# Fitting a minibinder to a DUF433 protein

How does a small protein grip a surface that is partly oily and partly charged? This site, on a DUF433 domain-containing protein from Cyanobacteriota, mixes aromatic rings with polar side chains, glutamates and an arginine. Covering the rings shields them from water, which is favorable, but burying their polar neighbors has a cost unless they find new partners.

Target sequence: MNAKLVDSVVSIIDALDNEDYVLLQERLKNKLIQKTEGVCHGYARIRQTRVPVWTIISFLKQGANSDEILENYPMLTWLDITAAQSYYKDHQTEIDQIIAA

The starting binder, 75 residues with three helices: GPPPPLSEAEILERYRRRYLILFKQYRRAGFPLSADAEAEFERFFRRNRQQVQQQGSAKKAAGPFAAFLERMIRQ

Computed backbone of the complex, before any changes:
């Protein structure tokens, strides 16, 4: 049942041209990463969770794979981990300064 | 031959190291962690290790460790 929904989503994505696919990726990234003053000390976080992006990147730099991270944070999805990595790529200095400690 | 799988003890030790690093990072990031947070985690780890070994899966320790961290940073 969920497989039919997923197949439909894949079909829609396959129909996008390169420009629209880039737009989709940007919209997903912006939807999945939030910065809110007073929440998580304003650090970039995954959706409405209290899990900071830098926490995910710290796990990855320590050699954790996505499955291990999801064991620690079962409310997250693979897409969330991908979004964190994409955010890190664009904000390396911000994140590296936090996790270098 | 294939590489040997990690033992339960090795998996638990990987989690221990990762969480000790996380406590330091959260402290530097400005979260209100007590000076004793790592020591409290070590005591929690030892108690939880015994429970995990009785349950037969080190992966089940991930949730309790994450919950412990969350409780400590919310104080």
């Amino acid at each position: 049942m969920n497989a039919k929904l997923v197949d439909s989503v894949v079909s829609i994505i396959d129909a996008l041209d390169n420009e629209d696919y880039v737009l989709l990726q940007e919209r997903l990234k912006n939807k999945l990463i939030q910065k809110t003053e007073g929440v998580c000390h304003g650090y970039a976080r995954i959706r409405q969770t209290r899990v900071p992006v830098w926490t995910i990147i710290s796990f990855l730099k320590q050699g954790a794979n996505s499955d291990e991270i999801l064991e620690n944070y079962p409310m997250l999805t693979w897409l969330d981990i991908t979004a964190a990595q994409s955010y890190y790529k664009d904000h390396q200095t911000e994140i590296d300064q936090i996790i270098a400690a | 031959g294939p590489p040997p799988p990690l033992s339960e003890a090795e998996i638990l030790e990987r989690y221990r190291r990762r969480y000790l690093i996380l406590f330091k990072q959260y402290r530097r990031a400005g979260f209100p962690l007590s000076a004793d947070a790592e020591a409290e985690f070590e005591r929690f780890f030892r108690r939880n290790r015994q429970q995990v070994q009785q349950q037969g899966s080190a992966k089940k320790a991930a949730g309790p460790f994450a919950a412990f961290l969350e409780r400590m940073i919310r104080q």

All structures and outcomes here come from computation, not from experiment. Each mutant is made from, and compared with, the best design so far, called the template.

## Arg18→Trp, Tyr19→Phe, Ala62→Lys and Gln75→Leu

The predicted outcome of these mutations is a large loss of binding. In the template, binder Arg18 forms a salt bridge with target Glu68, while Tyr19 and Ala62 meet target Asn72. The mutant cannot be placed reliably on the target, and no single mutation can take the blame.

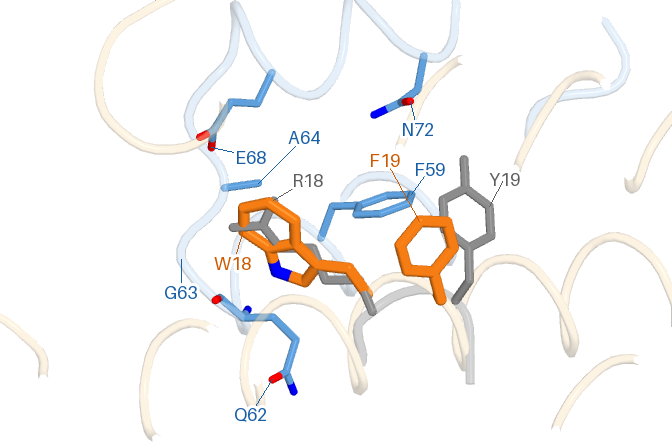
Arg18→Trp and Tyr19→Phe near target Phe59, Glu68 and Asn72, with old side chains gray, new ones orange and target residues blue. The close-ups each come from a single predicted structure, whose polar contacts are dashed; the description keeps to bonds found in a majority of the models.

## Leu22→Val, Lys24→Glu, Gly30→Ser and Arg74→Pro

This mutant versus the template gives a large predicted advantage to the template. Binder Leu22 originally rests against target Phe59, and Arg74 against target Arg50. Valine and proline both suit helices less well, which may contribute, but no dependable bound arrangement emerges to check.

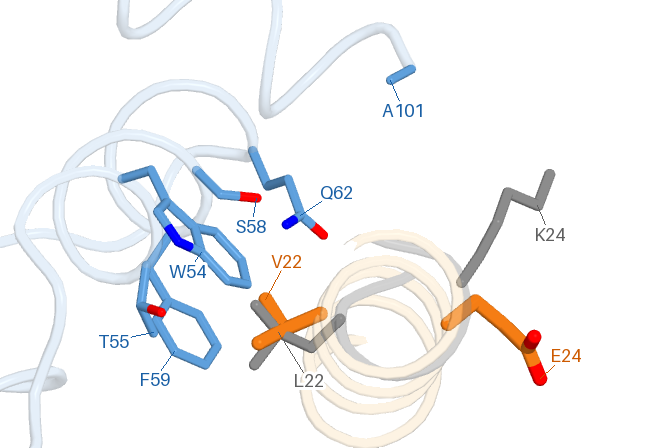
Leu22→Val and Lys24→Glu, with target Trp54, Phe59 and Ala101.

## Tyr15→Ala, Arg18→Asn, Leu22→Val and Ala29→Trp

With these mutations included, the binder is expected to fall far short of the template. Three side chains on its first helix shrink, while Ala29, snug against target Tyr43, becomes bulky. Both gaps and crowding are plausible, though the mutant's position is too uncertain to say.

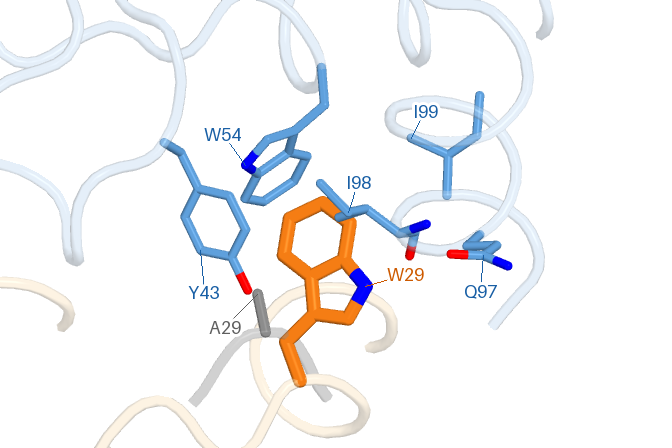
Ala29→Trp laid onto the template's pose, near target Tyr43, Trp54 and Ile98.

## Tyr26→Arg, Ala29→Leu, Phe31→Tyr and Ala62→Leu

What these mutations do to predicted binding is weaken it sharply. In the template, binder Tyr26 lies against target Pro52 and Trp54 and hydrogen-bonds to Thr55, while Phe31 covers target Cys40, His41 and Tyr43. Disturbing this aromatic cluster may be costly, but the new contacts are unresolved.

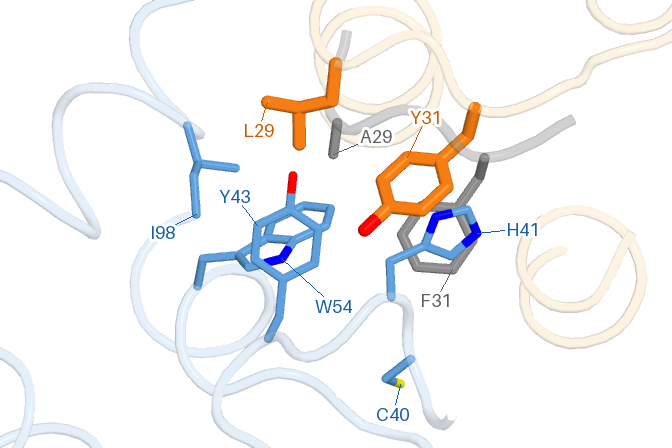
Ala29→Leu and Phe31→Tyr overlaid on the template's pose, beside target Cys40, His41 and Tyr43.

## Leu69→Met

The computed outcome of Leu69→Met is essentially no change. Binder Leu69 only grazes target Tyr73, and methionine finds no lasting partner. Extra packing appears elsewhere, including binder Ala66 against Tyr73, without a clear benefit, so leucine stays.

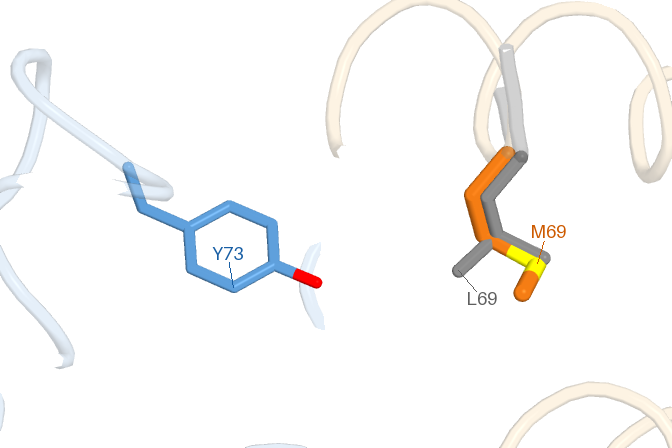
Leu69→Met beside target Tyr73.

## Arg18→Trp

Arg18→Trp alone versus the template gives a large predicted advantage to the mutant. Tryptophan keeps arginine's packing against target Phe59, Gln62 and Ala64, and leans on Glu68 in place of the salt bridge. Its broad, rigid ring probably covers this patch better than a flexible, charged chain.

Elsewhere, binder Arg14 and Arg28 gain hydrogen bonds to the target backbone at Gly63 and Ala101, respectively, and Tyr26 settles against target Thr55. The first mutant also contained Trp18, so its loss likely involved the accompanying mutations. This single mutant becomes the template.

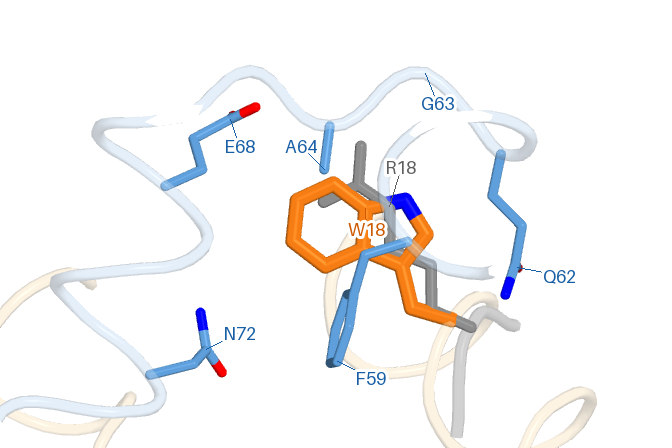
Arg18→Trp among target Phe59, Gln62, Ala64 and Glu68.

## Glu70→Phe

As long as it carries Glu70→Phe, the binder is predicted to underperform the template. Glutamate only brushes target Arg50 here, whereas phenylalanine packs against it, and binder Tyr26 loses contact with target Pro52. The added packing may not repay the lost attraction between opposite charges, which acts even without close contact.

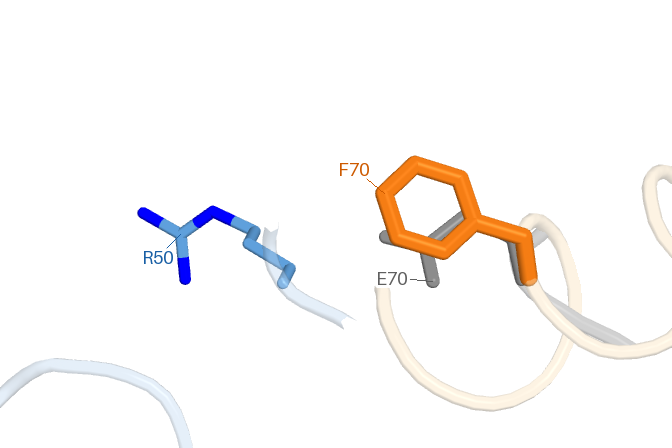
Glu70→Phe next to target Arg50.

## Ala66→Gly

Ala66→Gly weakens modelled binding. The binder's alanine sits against target Tyr73, while glycine merely skims target Asn72. Removing the methyl group probably costs both a close fit and some helix stability.

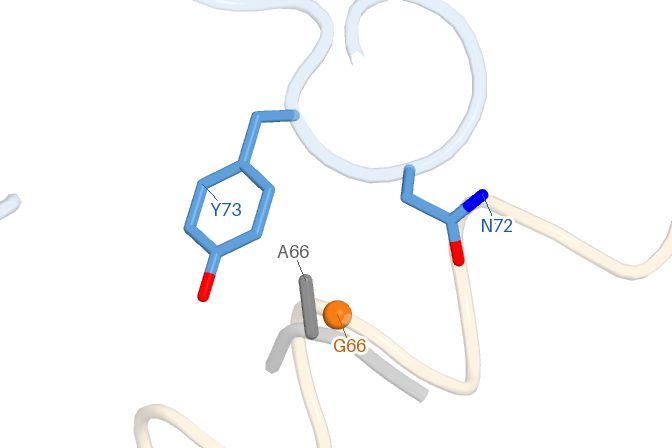
Ala66→Gly with target Asn72 and Tyr73.

## Glu70→Arg

The predicted result of Glu70→Arg is a large loss. A negative charge near target Arg50 turns positive, and the binder no longer has a well-defined placement. Repulsion is a reasonable inference, and it fits the milder loss with neutral phenylalanine.

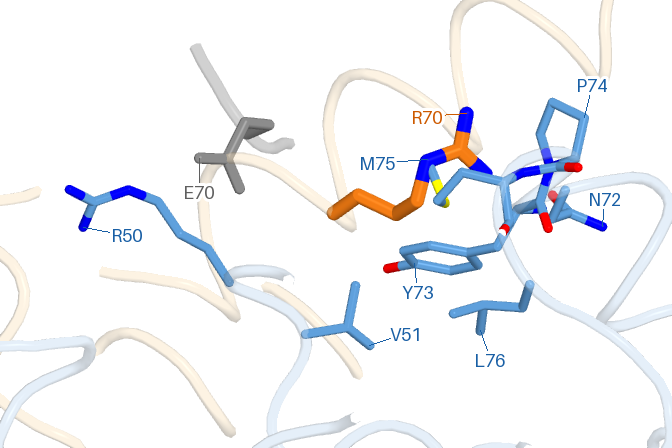
Glu70→Arg laid onto the template's pose, near target Arg50, Tyr73 and Pro74.

## Gln51→Arg

Gln51→Arg versus the template is a tie in predicted binding. This position lies on the binder's second helix, where neither side chain keeps hold of the target. The template retains glutamine.

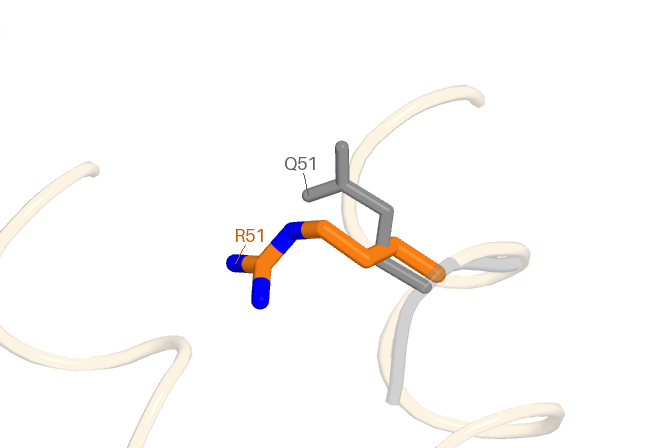
Gln51→Arg, with no target residue near enough to draw.

## Leu22→Gln

With Leu22→Gln, the binder is expected to trail the template by a wide margin. Glutamine still touches target Phe59 and even adds a hydrogen bond to Ser58, but binder Tyr26 loses its packing on target Thr55. The new bond probably cannot cover the cost of taking an amide out of water to replace an oily leucine.

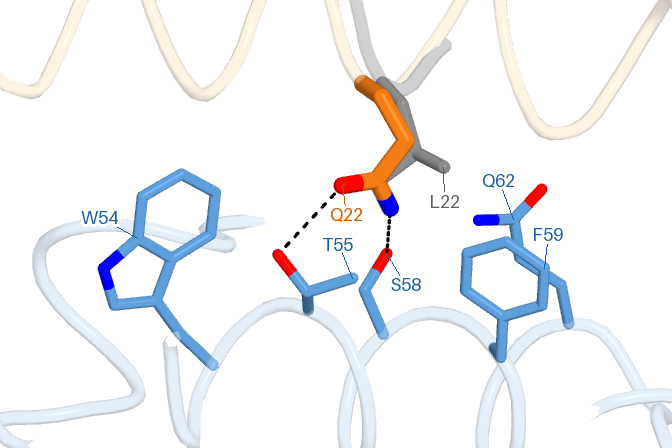
Leu22→Gln facing target Thr55, Ser58 and Phe59.

## Ala29→Ser

What Ala29→Ser does to computed binding is weaken it. Both binder residues pack against target Tyr43 and hydrogen-bond to it through their backbone, so the contacts do not explain the loss. The added hydroxyl may be unwelcome among aromatic neighbors.

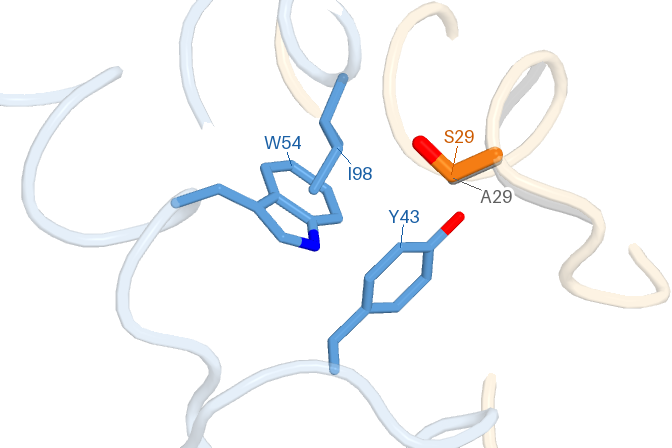
Ala29→Ser near target Tyr43, Trp54 and Ile98.

## Arg28→Lys, Phe31→Leu, Ala62→Glu and Leu69→Phe

The modelled outcome of this set is a steep loss, with no trustworthy bound structure. It alters binder Arg28, which holds target Ala101, removes the ring that covers target His41 and Tyr43, and puts an acid beside target Glu71. Any of these could matter.

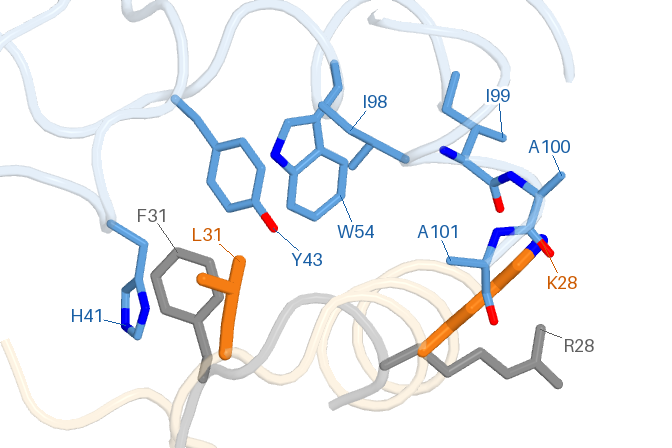
Phe31→Leu and Arg28→Lys superimposed on the template's pose, with target His41, Tyr43 and Ala101.

## Gly1→Asn, Phe45→Tyr, Ala61→Leu and Gly63→Ala

Against the template, the predicted advantage goes to this mutant. Binder Gly63 scarcely reaches target Glu71 and Asn72, whereas alanine packs against target Pro74. Binder Trp18 also gains a backbone hydrogen bond to target Gln62, though Tyr26 leaves target Pro52.

The other three positions make no consistent target contact before or after. Ala63 is therefore a tempting explanation, adding nonpolar surface and favoring a helix, but it is not tested alone. All four mutations enter the template.

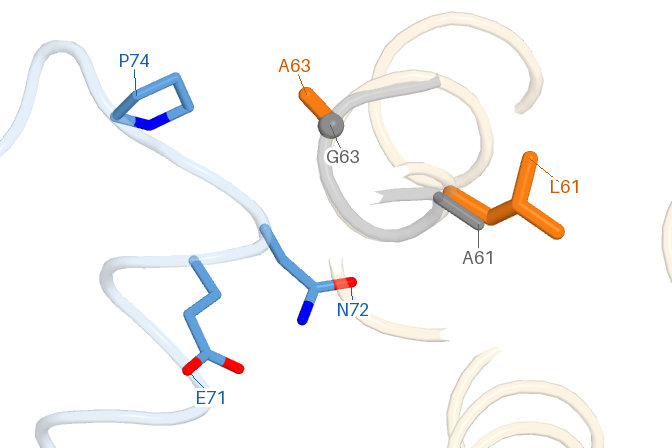
Gly63→Ala and Ala61→Leu, with target Glu71, Asn72 and Pro74.

## Glu13→Ala

With Glu13→Ala included, the binder is predicted to do far worse than the template, and its placement becomes uncertain. Glu13, on the binder's first helix, has no stable partner on the target, so the contacts leave this result unexplained.

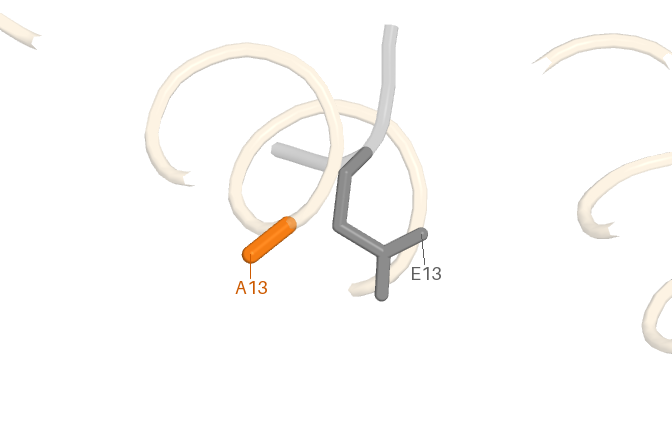
Glu13→Ala, with no target residue within drawing distance.

## Tyr19→Phe

Tyr19→Phe weakens predicted binding. The ring still lies against target Phe59 and Asn72, but the hydrogen bond to Asn72 disappears with the hydroxyl. Binder Trp18 also loses its backbone bond to target Gln62, suggesting that the hydroxyl helps seat this stretch of helix. Tyrosine stays.

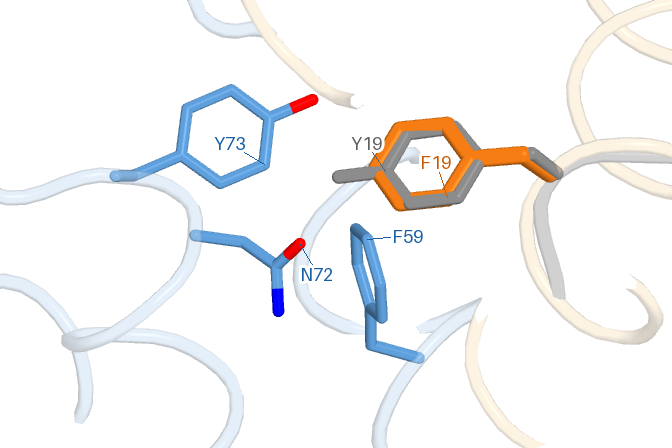
Tyr19→Phe beside target Phe59, Asn72 and Tyr73.

## What this target wants from a binder

The best design carries Gly1→Asn, Arg18→Trp, Phe45→Tyr, Ala61→Leu and Gly63→Ala. It has a confidently modelled interface and is predicted to bind far better than the starting design.

Final sequence: NPPPPLSEAEILERYRRWYLILFKQYRRAGFPLSADAEAEFERFYRRNRQQVQQQGSAKKLAAPFAAFLERMIRQ

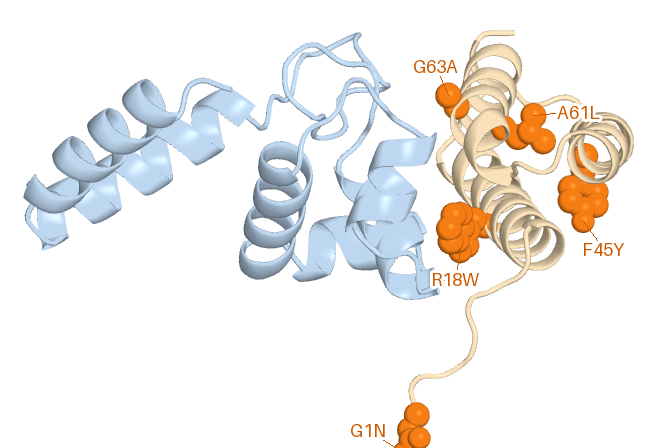
The final complex, with the target pale blue, the binder pale orange and side chains that differ from the start as orange spheres.

The predictions favor an interface carried mainly by the binder's first helix. Around target Phe59, they prefer a broad aromatic ring at position 18, a tyrosine at 19 that can bond to target Asn72, and a nonpolar leucine at 22. Around target Tyr43 and Trp54, alanine fares better than serine at 29. Binder Gln25, Tyr26 and Phe31 also supply contacts there, though none is tested alone.

On the third helix, the predictions favor alanine at 66 against target Tyr73, possibly another at 63 against target Pro74, and an acid at 70, which forms a salt bridge with target Arg50 in the final design.

They argue against making positions 22 or 29 polar, stripping the hydroxyl from 19 or the methyl from 66, and removing or reversing the charge at 70. They also favor keeping binder Glu13 over alanine, a reminder that a residue without a target contact is not automatically free to change.